# Minibinder design against a bacterial cytochrome c

A serine set between two cysteines marked the binding site on this cytochrome c from a Betaproteobacteria bacterium. The binder was an 89-residue helical protein. All structures and binding outcomes were computed, and none was measured.

Target sequence: MKPLRAPSLLLVGALLLLLPRTAAAQNGPDGKALYDRLCKSCHGPAGAQPTPAMVKLMKVQAVTDSAFITKFSEDSLVTILEKGTGSKYMKPYAEKMTREEMVALVKYLKTFERKSGP

Starting binder, the first lead: MSPISEKEIEKQLKKFVKLMAKYGEEKVIKDEKFEKDLKEFVERAKVQFGSADKARDYISKKIDELAKEDPKKAEIYYLLAGLVNSALN

Structure prediction before any mutation:
């Protein structure tokens, strides 16, 4: 039970800074912000289910549920965003988002595929 | 198309929710007059705020406030939020 203020925390921090793993969290559109602004009202808060009314009346899918999102590739999800589903409630986004924005949103959705299970 | 004031936005949101509470969500959202009124509402909101994104931001915040003030109708307000977002798209 010695003091835990050892300088070795600084060495661990410096080592982490040397790892080239942070590139994924940089520039470009913010997929979470896009989801919260454009998708959440229908598809539910991230990690939650859509409301029963959305599921029943508008046939909304739980796109941040790992069981759902695992079924789709990034390319197929971008295509769904570009073209819509044919539903008047999920119209095409090709003229509402740039492709870079659609890719950023899809990468955000795919982060829910990698959630550790129970 | 004339703008719609913030006071009129709140009044119209409450009116939509009141209709759905009275007649049922499914019946109202399939009604042609409701679809026309919703489309007109979102177009006027776009005029008022200058863009779909700004209208979306304002209306989503207003709906959240109204849902908190009326918990019994909160799920209807959330359905309306989705309908407005879809209509703005």
């Amino acid at each position: 039970m010695k003091p835990l203020r050892a300088p070795s925390l600084l060495l661990v921090g410096a080592l982490l800074l040397l790892l080239p793993r942070t590139a994924a969290a940089q520039n470009g559109p913010d997929g979470k912000a896009l989801y919260d602004r454009l998708c959440k009202s229908c598809h539910g808060p991230a990690g939650a289910q859509p409301t029963p009314a959305m599921v029943k009346l508008m046939k909304v899918q739980a796109v941040t549920d790992s069981a759902f999102i695992t079924k789709f590739s990034e390319d197929s999800l971008v295509t769904i965003l570009e073209k819509g589903t044919g539903s008047k409630y999920m119209k095409p986004y090709a003229e509402k988002m740039t492709r870079e924005e659609m890719v950023a949103l899809v990468k955000y959705l795919k982060t829910f595929e990698r959630k550790s299970g129970p | 198309m004339s703008p719609i004031s913030e006071k009129e936005i709140e009044k119209q949101l409450k009116k939509f929710v009141k209709l759905m509470a009275k007649y049922g969500e499914e019946k109202v959202i399939k009604d042609e007059k409701f679809e026309k009124d919703l489309k007109e509402f979102v177009e006027r909101a776009k005029v008022q705020f200058g863009s779909a994104d700004k209208a979306r931001d304002y209306i989503s915040k207003k709906i959240d406030e109204l849902a908190k003030e009326d918990p019994k109708k909160a799920e209807i307000y959330y359905l309306l939020a989705g309908l407005v977002n879809s209509a703005l798209n």

Candidate 1. The N85M/S86M/A87L/N89Q variant showed reduced predicted binding and had no reliable pose. In the current lead, binder Asn85 hydrogen-bonded to target Ser41 and the Leu38 backbone, and binder Ser86 to the backbone of target Lys88 and Tyr89. Methionine could not be expected to replace those bonds, though no change was isolated.

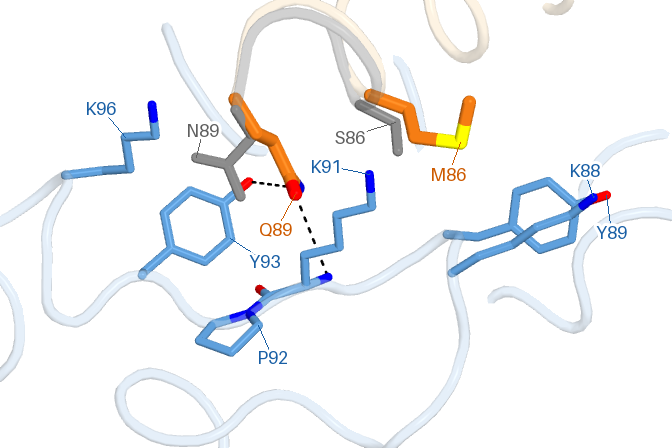
N89Q and S86M by target Lys88, Tyr89 and Tyr93, with old side chains gray, new ones orange and target residues blue. The close-ups each come from a single predicted structure, whose polar contacts are dashed; the text follows the consensus of the predictions, so the two can differ.

Candidate 2. Predicted binding after E25V/D53E/G82S/N89V deteriorated sharply, and the model could not place the binder with confidence. Binder Gly82 had sat against target Ser41, Cys42 and Met54, and binder Asn89 had rested on target Tyr93. Crowding at 82 was one possible cause.

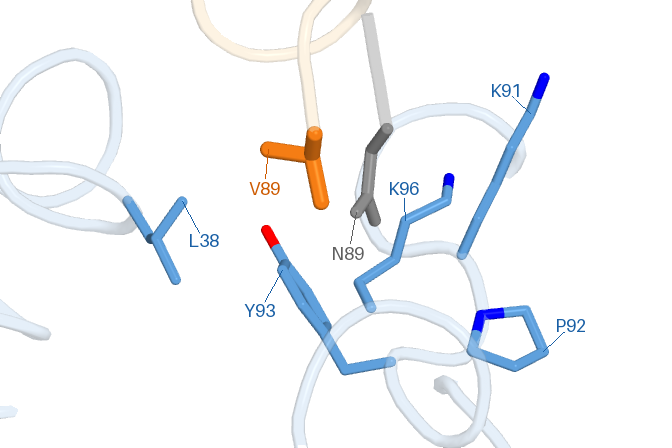
N89V near target Lys91, Pro92 and Tyr93.

Candidate 3. For I29L, predicted binding moved in neither direction. Leucine in binder helix 2 covered target Leu57 as isoleucine had, suggesting that either hydrophobic shape served. Binder Leu79 also reached target Ala53, but the lead stayed unchanged.

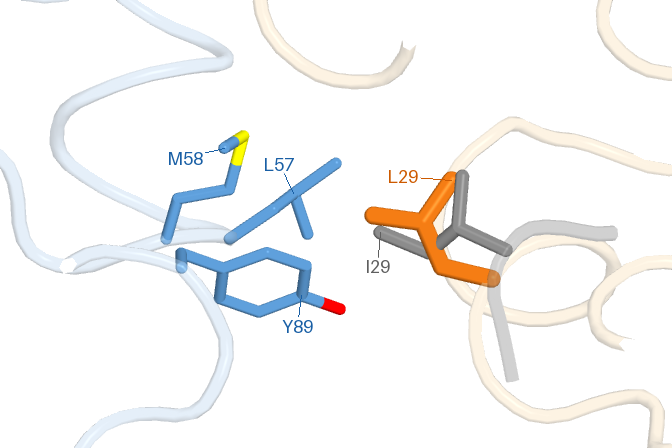
I29L near target Leu57 and Met58.

Candidate 4. D53N appeared to improve predicted binding and became the current lead. In binder helix 4, Asp53 had only grazed target Arg37, whereas Asn53 lay against it. Binder Asp57 gained a salt bridge to that arginine, and binder Arg56 no longer held its positive charge close by. The neutral amide probably let Arg37 settle among more favorable charges.

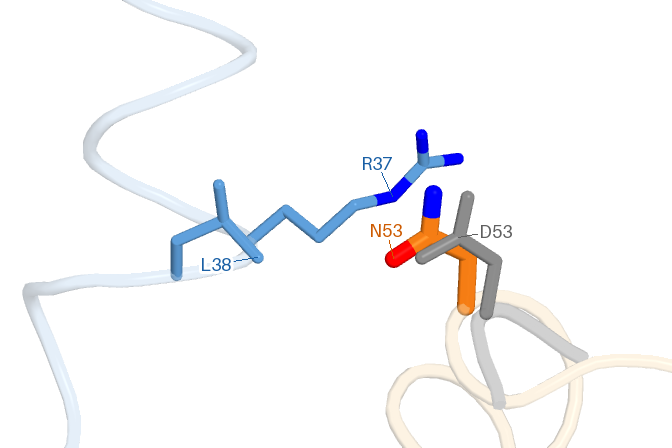
D53N beside target Arg37 and Leu38.

Candidate 5. The computed verdict on E35D/R56L/E75D was much worse binding, with no dependable pose. Binder Glu35 had formed a salt bridge with target Lys88, which a shorter aspartate might not reach. Binder Arg56 had lain along target Arg37 and Leu38, while Glu75 had no stable contact to lose.

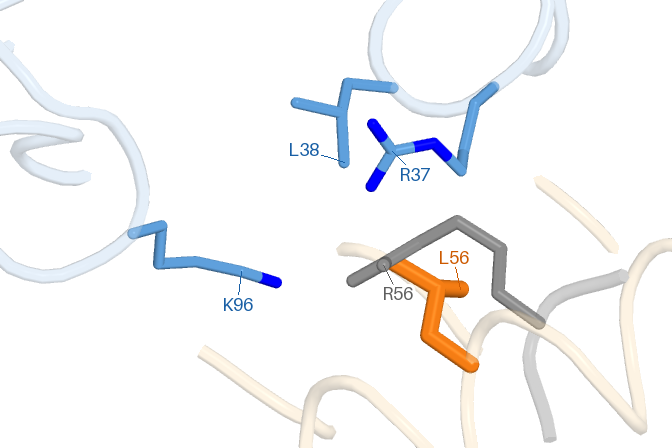
R56L near target Arg37, Leu38 and Lys96.

Candidate 6. With M20L/N53D/Y78D introduced, binding was predicted to weaken. Binder Asp53 formed a salt bridge with target Arg37, but the bridge from binder Asp57 vanished and the like-charge approach of binder Arg56 returned, undoing the arrangement of candidate 4. Binder residue 20 stayed off the interface, and 78 still only brushed target Ser41 and Met54.

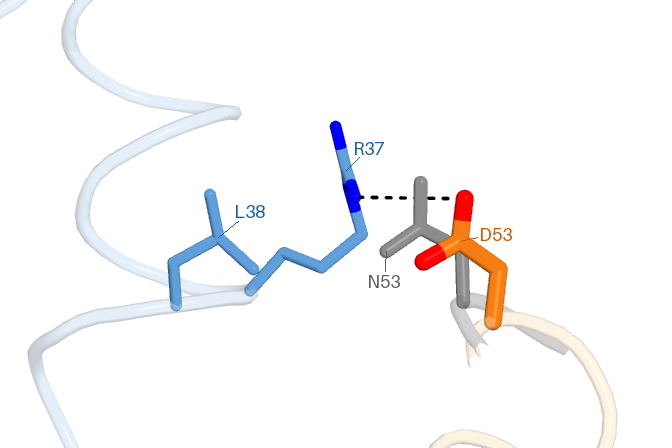
N53D beside target Arg37 and Leu38.

Candidate 7. The E25R/R56Y/L79R variant showed greatly reduced predicted binding, and its pose was uncertain. Binder Leu79, in helix 5, had packed against target Met54, a greasy surface likely to suit arginine poorly. Replacing binder Arg56, which had touched target Arg37 and Leu38, could also have contributed.

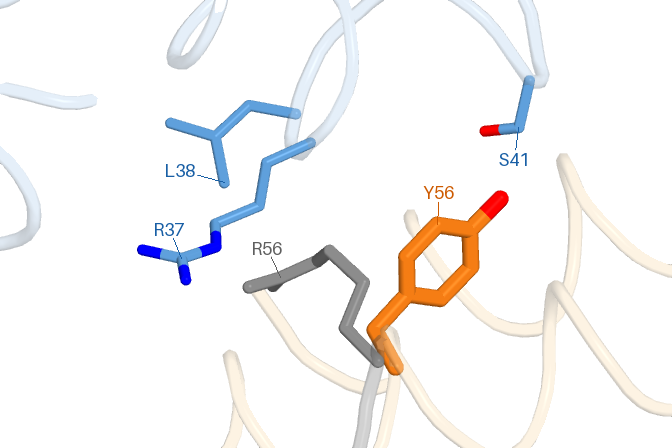
R56Y, laid onto the earlier design's pose, near target Arg37, Leu38 and Ser41.

Candidate 8. Modelled binding after I29V/Y78Q/G82S deteriorated severely, leaving no trustworthy pose. Valine offered less surface to target Leu57, and serine added bulk where binder Gly82 skimmed target Ser41, Cys42, Met54 and Met58. Neither effect could be separated from the loss of binder Tyr78.

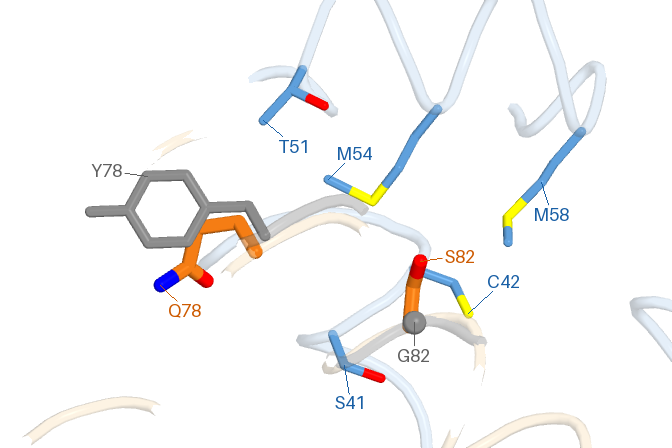
G82S and Y78Q near target Ser41, Cys42, Thr51 and Met54.

Candidate 9. For E75D, predicted binding held level and the lead was retained. Neither acid in binder helix 5 made a lasting target contact. This suggested that the other two changes had caused the drop in candidate 5.

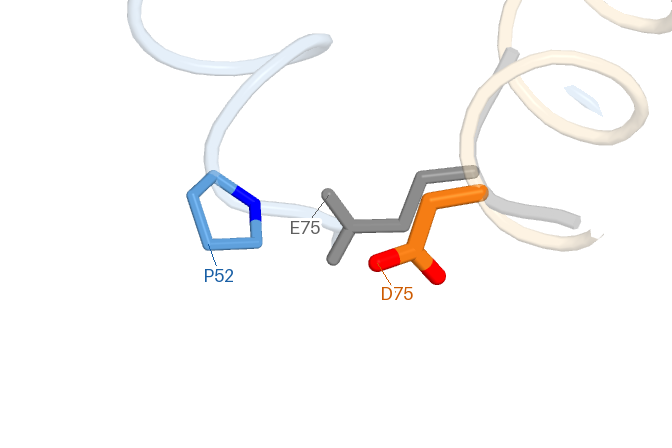
E75D near target Pro52.

Candidate 10. R56Y/G82A/N89H appeared to impair predicted binding heavily, and no firm pose emerged. The changes altered the binder's contacts with target Arg37 and Leu38, the close approach at Gly82, and the packing against target Tyr93. Their individual costs were unknown.

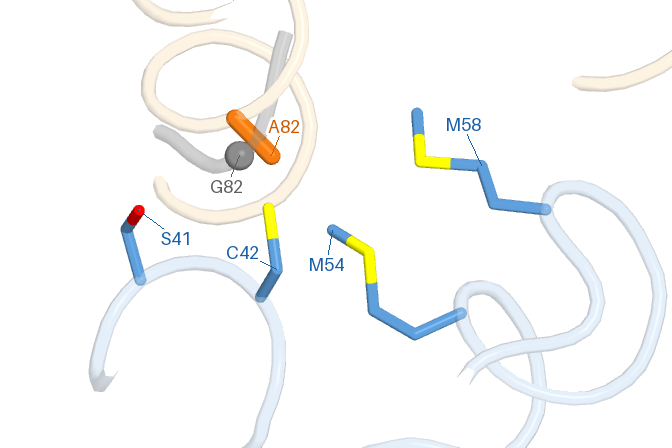
G82A facing target Ser41, Cys42, Met54 and Met58.

Candidate 11. The computed verdict on S86I was worse binding. Isoleucine kept the contact with target Tyr89 and added Cys42 and Met58, but lost the hydrogen bond from binder Ser86 to the target Lys88 backbone. The small hydroxyl seemed to be worth more than extra hydrophobic packing.

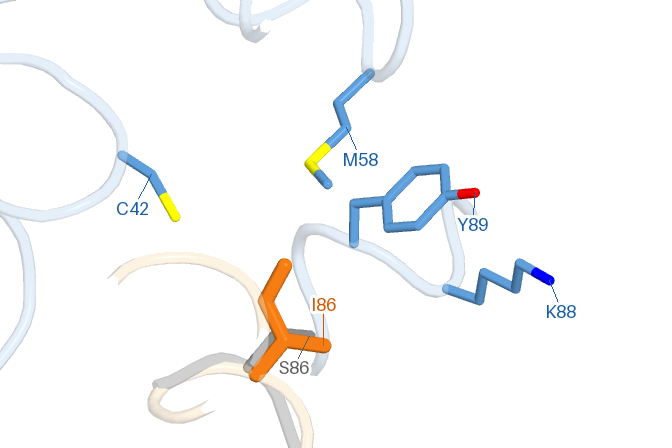
S86I among target Cys42, Met58, Lys88 and Tyr89.

Candidate 12. With E35Y/R56Q/N85R/S86A introduced, binding was expected to weaken. Binder Tyr35 touched target Lys88 without a salt bridge, and Arg85 and Ala86 packed against the target without their predecessors' hydrogen bonds. Binder Gln56 bonded to the target Arg37 backbone, but the bridge from binder Asp57 disappeared, and binder Lys39 neared the like charge of target Lys91. The polar losses probably outweighed the gain.

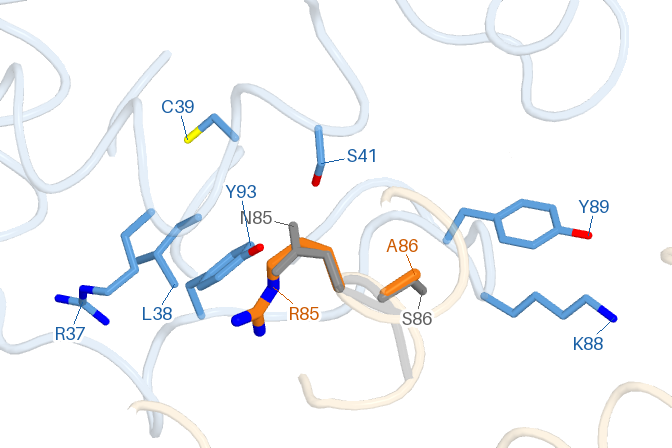
N85R and S86A near target Leu38, Ser41, Lys88 and Tyr89.

Candidate 13. The E25F/E32D/L79Y variant showed far lower predicted binding and no convincing pose. Tyrosine may have been too large for the place binder Leu79 held against target Met54. Binder Glu25 had only grazed target Ala53 and Leu57, and binder Glu32 had made no regular contact.

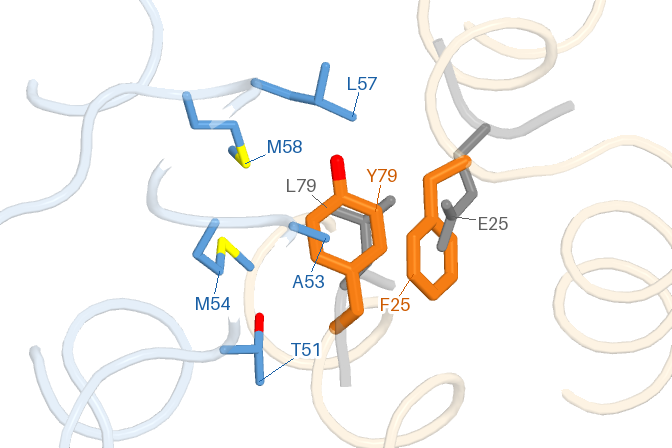
L79Y and E25F near target Ala53, Met54 and Leu57.

Candidate 14. Predicted binding after N53D/G82A/S86I deteriorated. Binder Ala82 fitted against target Ser41, Cys42 and Met54, so a methyl group there could be accommodated. However, Asp53 again displaced binder Asp57 as the partner of target Arg37, and Ile86 again lacked the backbone hydrogen bond. Those two changes may have been enough to explain the decline.

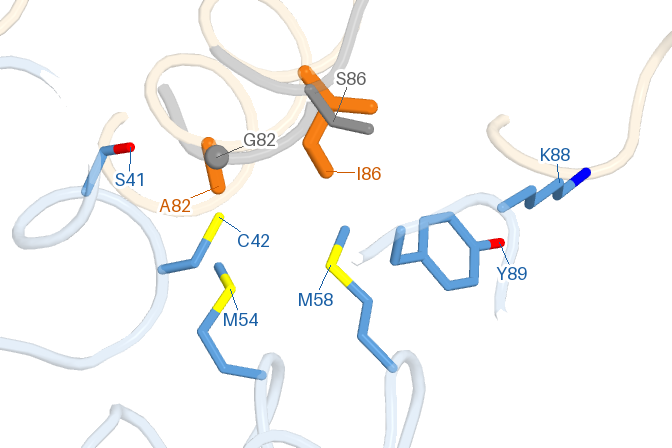
S86I and G82A near target Cys42, Met54, Met58 and Tyr89.

Candidate 15. For P3A/E25K/S60Q, predicted binding moved upward, and all three changes entered the current lead. Binder Ala3 stayed away from the target, Lys25 brushed target Leu57, and Gln60 lightly touched target Ser41. These faint contacts did not explain the gain.

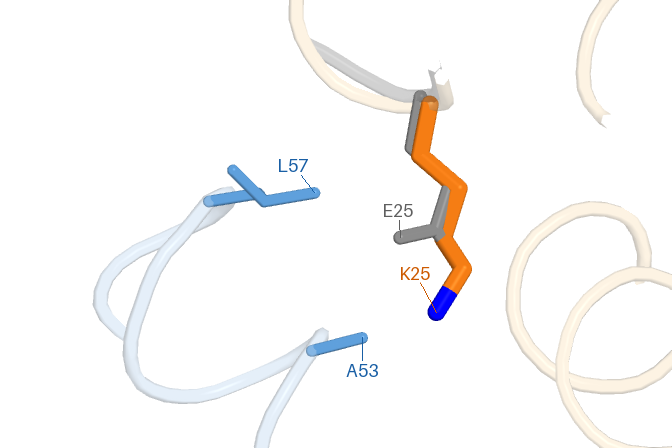
E25K near target Ala53 and Leu57.

Candidate 16. E35Q/G82V/N85W appeared to impair predicted binding severely, and the pose became unreliable. Glutamine removed the charge that had paired with target Lys88. Valine and tryptophan added bulk around target Ser41, plausibly crowding it and displacing the hydrogen bonds that binder Asn85 had made.

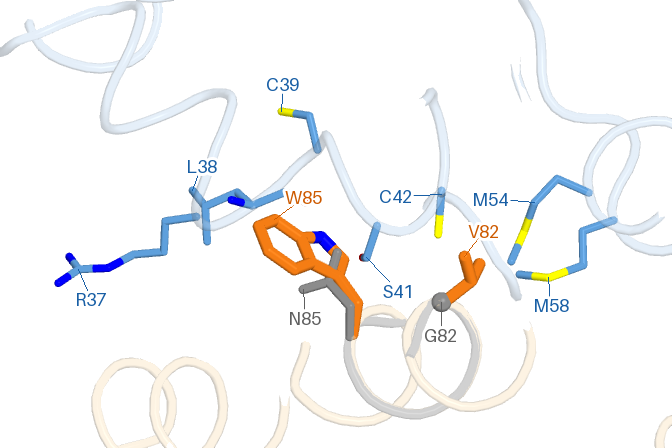
N85W and G82V, laid onto the earlier design's pose, near target Leu38, Ser41 and Cys42.

Candidate 17. The computed verdict on S2K/K25M/Y78Q/A81G was improved binding, making it the current lead. Binder Met25 packed against target Ala53, and binder Gln78 against target Thr51. Binder Glu75 now touched Ala53 and hydrogen-bonded to its backbone, while binder Leu79 extended to target Met58. Binder Lys2 stayed clear, and Gly81 only grazed target Ser41. A closer fit along this target helix was a likely reason, though no single change could be credited.

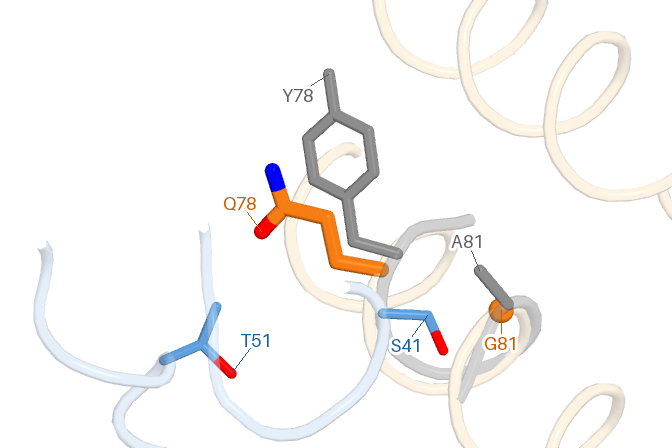
Y78Q and A81G near target Ser41 and Thr51.

Candidate 17 was the best design overall, with a confidently modelled interface and far better predicted binding than the start. It carried S2K/P3A/E25M/D53N/S60Q/Y78Q/A81G.

Final binder: MKAISEKEIEKQLKKFVKLMAKYGMEKVIKDEKFEKDLKEFVERAKVQFGSANKARDYIQKKIDELAKEDPKKAEIYQLLGGLVNSALN

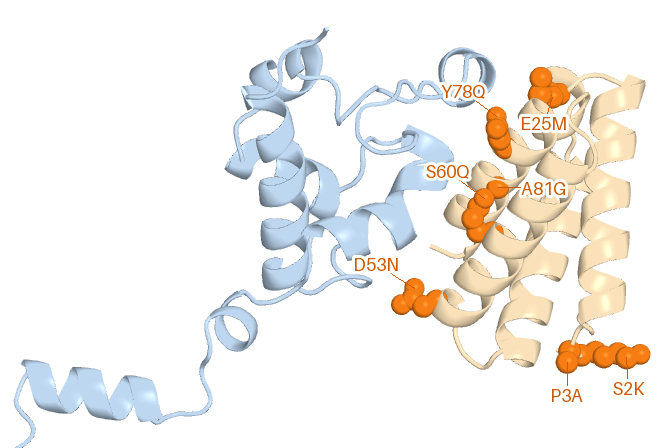
The final complex, with the target pale blue, the binder pale orange and side chains that differ from the start shown as orange spheres.

The predictions favored a hydrophobic core of contacts edged by well-placed polar groups. Binder Ile29 (or leucine), Leu79 and Leu83 covered target Leu57, Met54, Met58 and Tyr89, with Met25 and Gln78 extending the contact to target Ala53 and Thr51. Binder Asn85 and Ser86 supplied compact hydrogen-bonding side chains for target Ser41 and the exposed backbone, and Asn89 rested on target Tyr93. Target Lys88 paired with binder Glu35, and target Arg37 was best served by neutral Asn53 alongside acidic Asp57.

The clearest things to avoid, each supported by a single change, were aspartate at binder position 53 and isoleucine in place of Ser86. The predictions also disfavored side chains larger than alanine at 82, arginine or tyrosine at 79, and replacements of Glu35, Arg56, Asn85 or Asn89, although these were tested only in combination with other changes.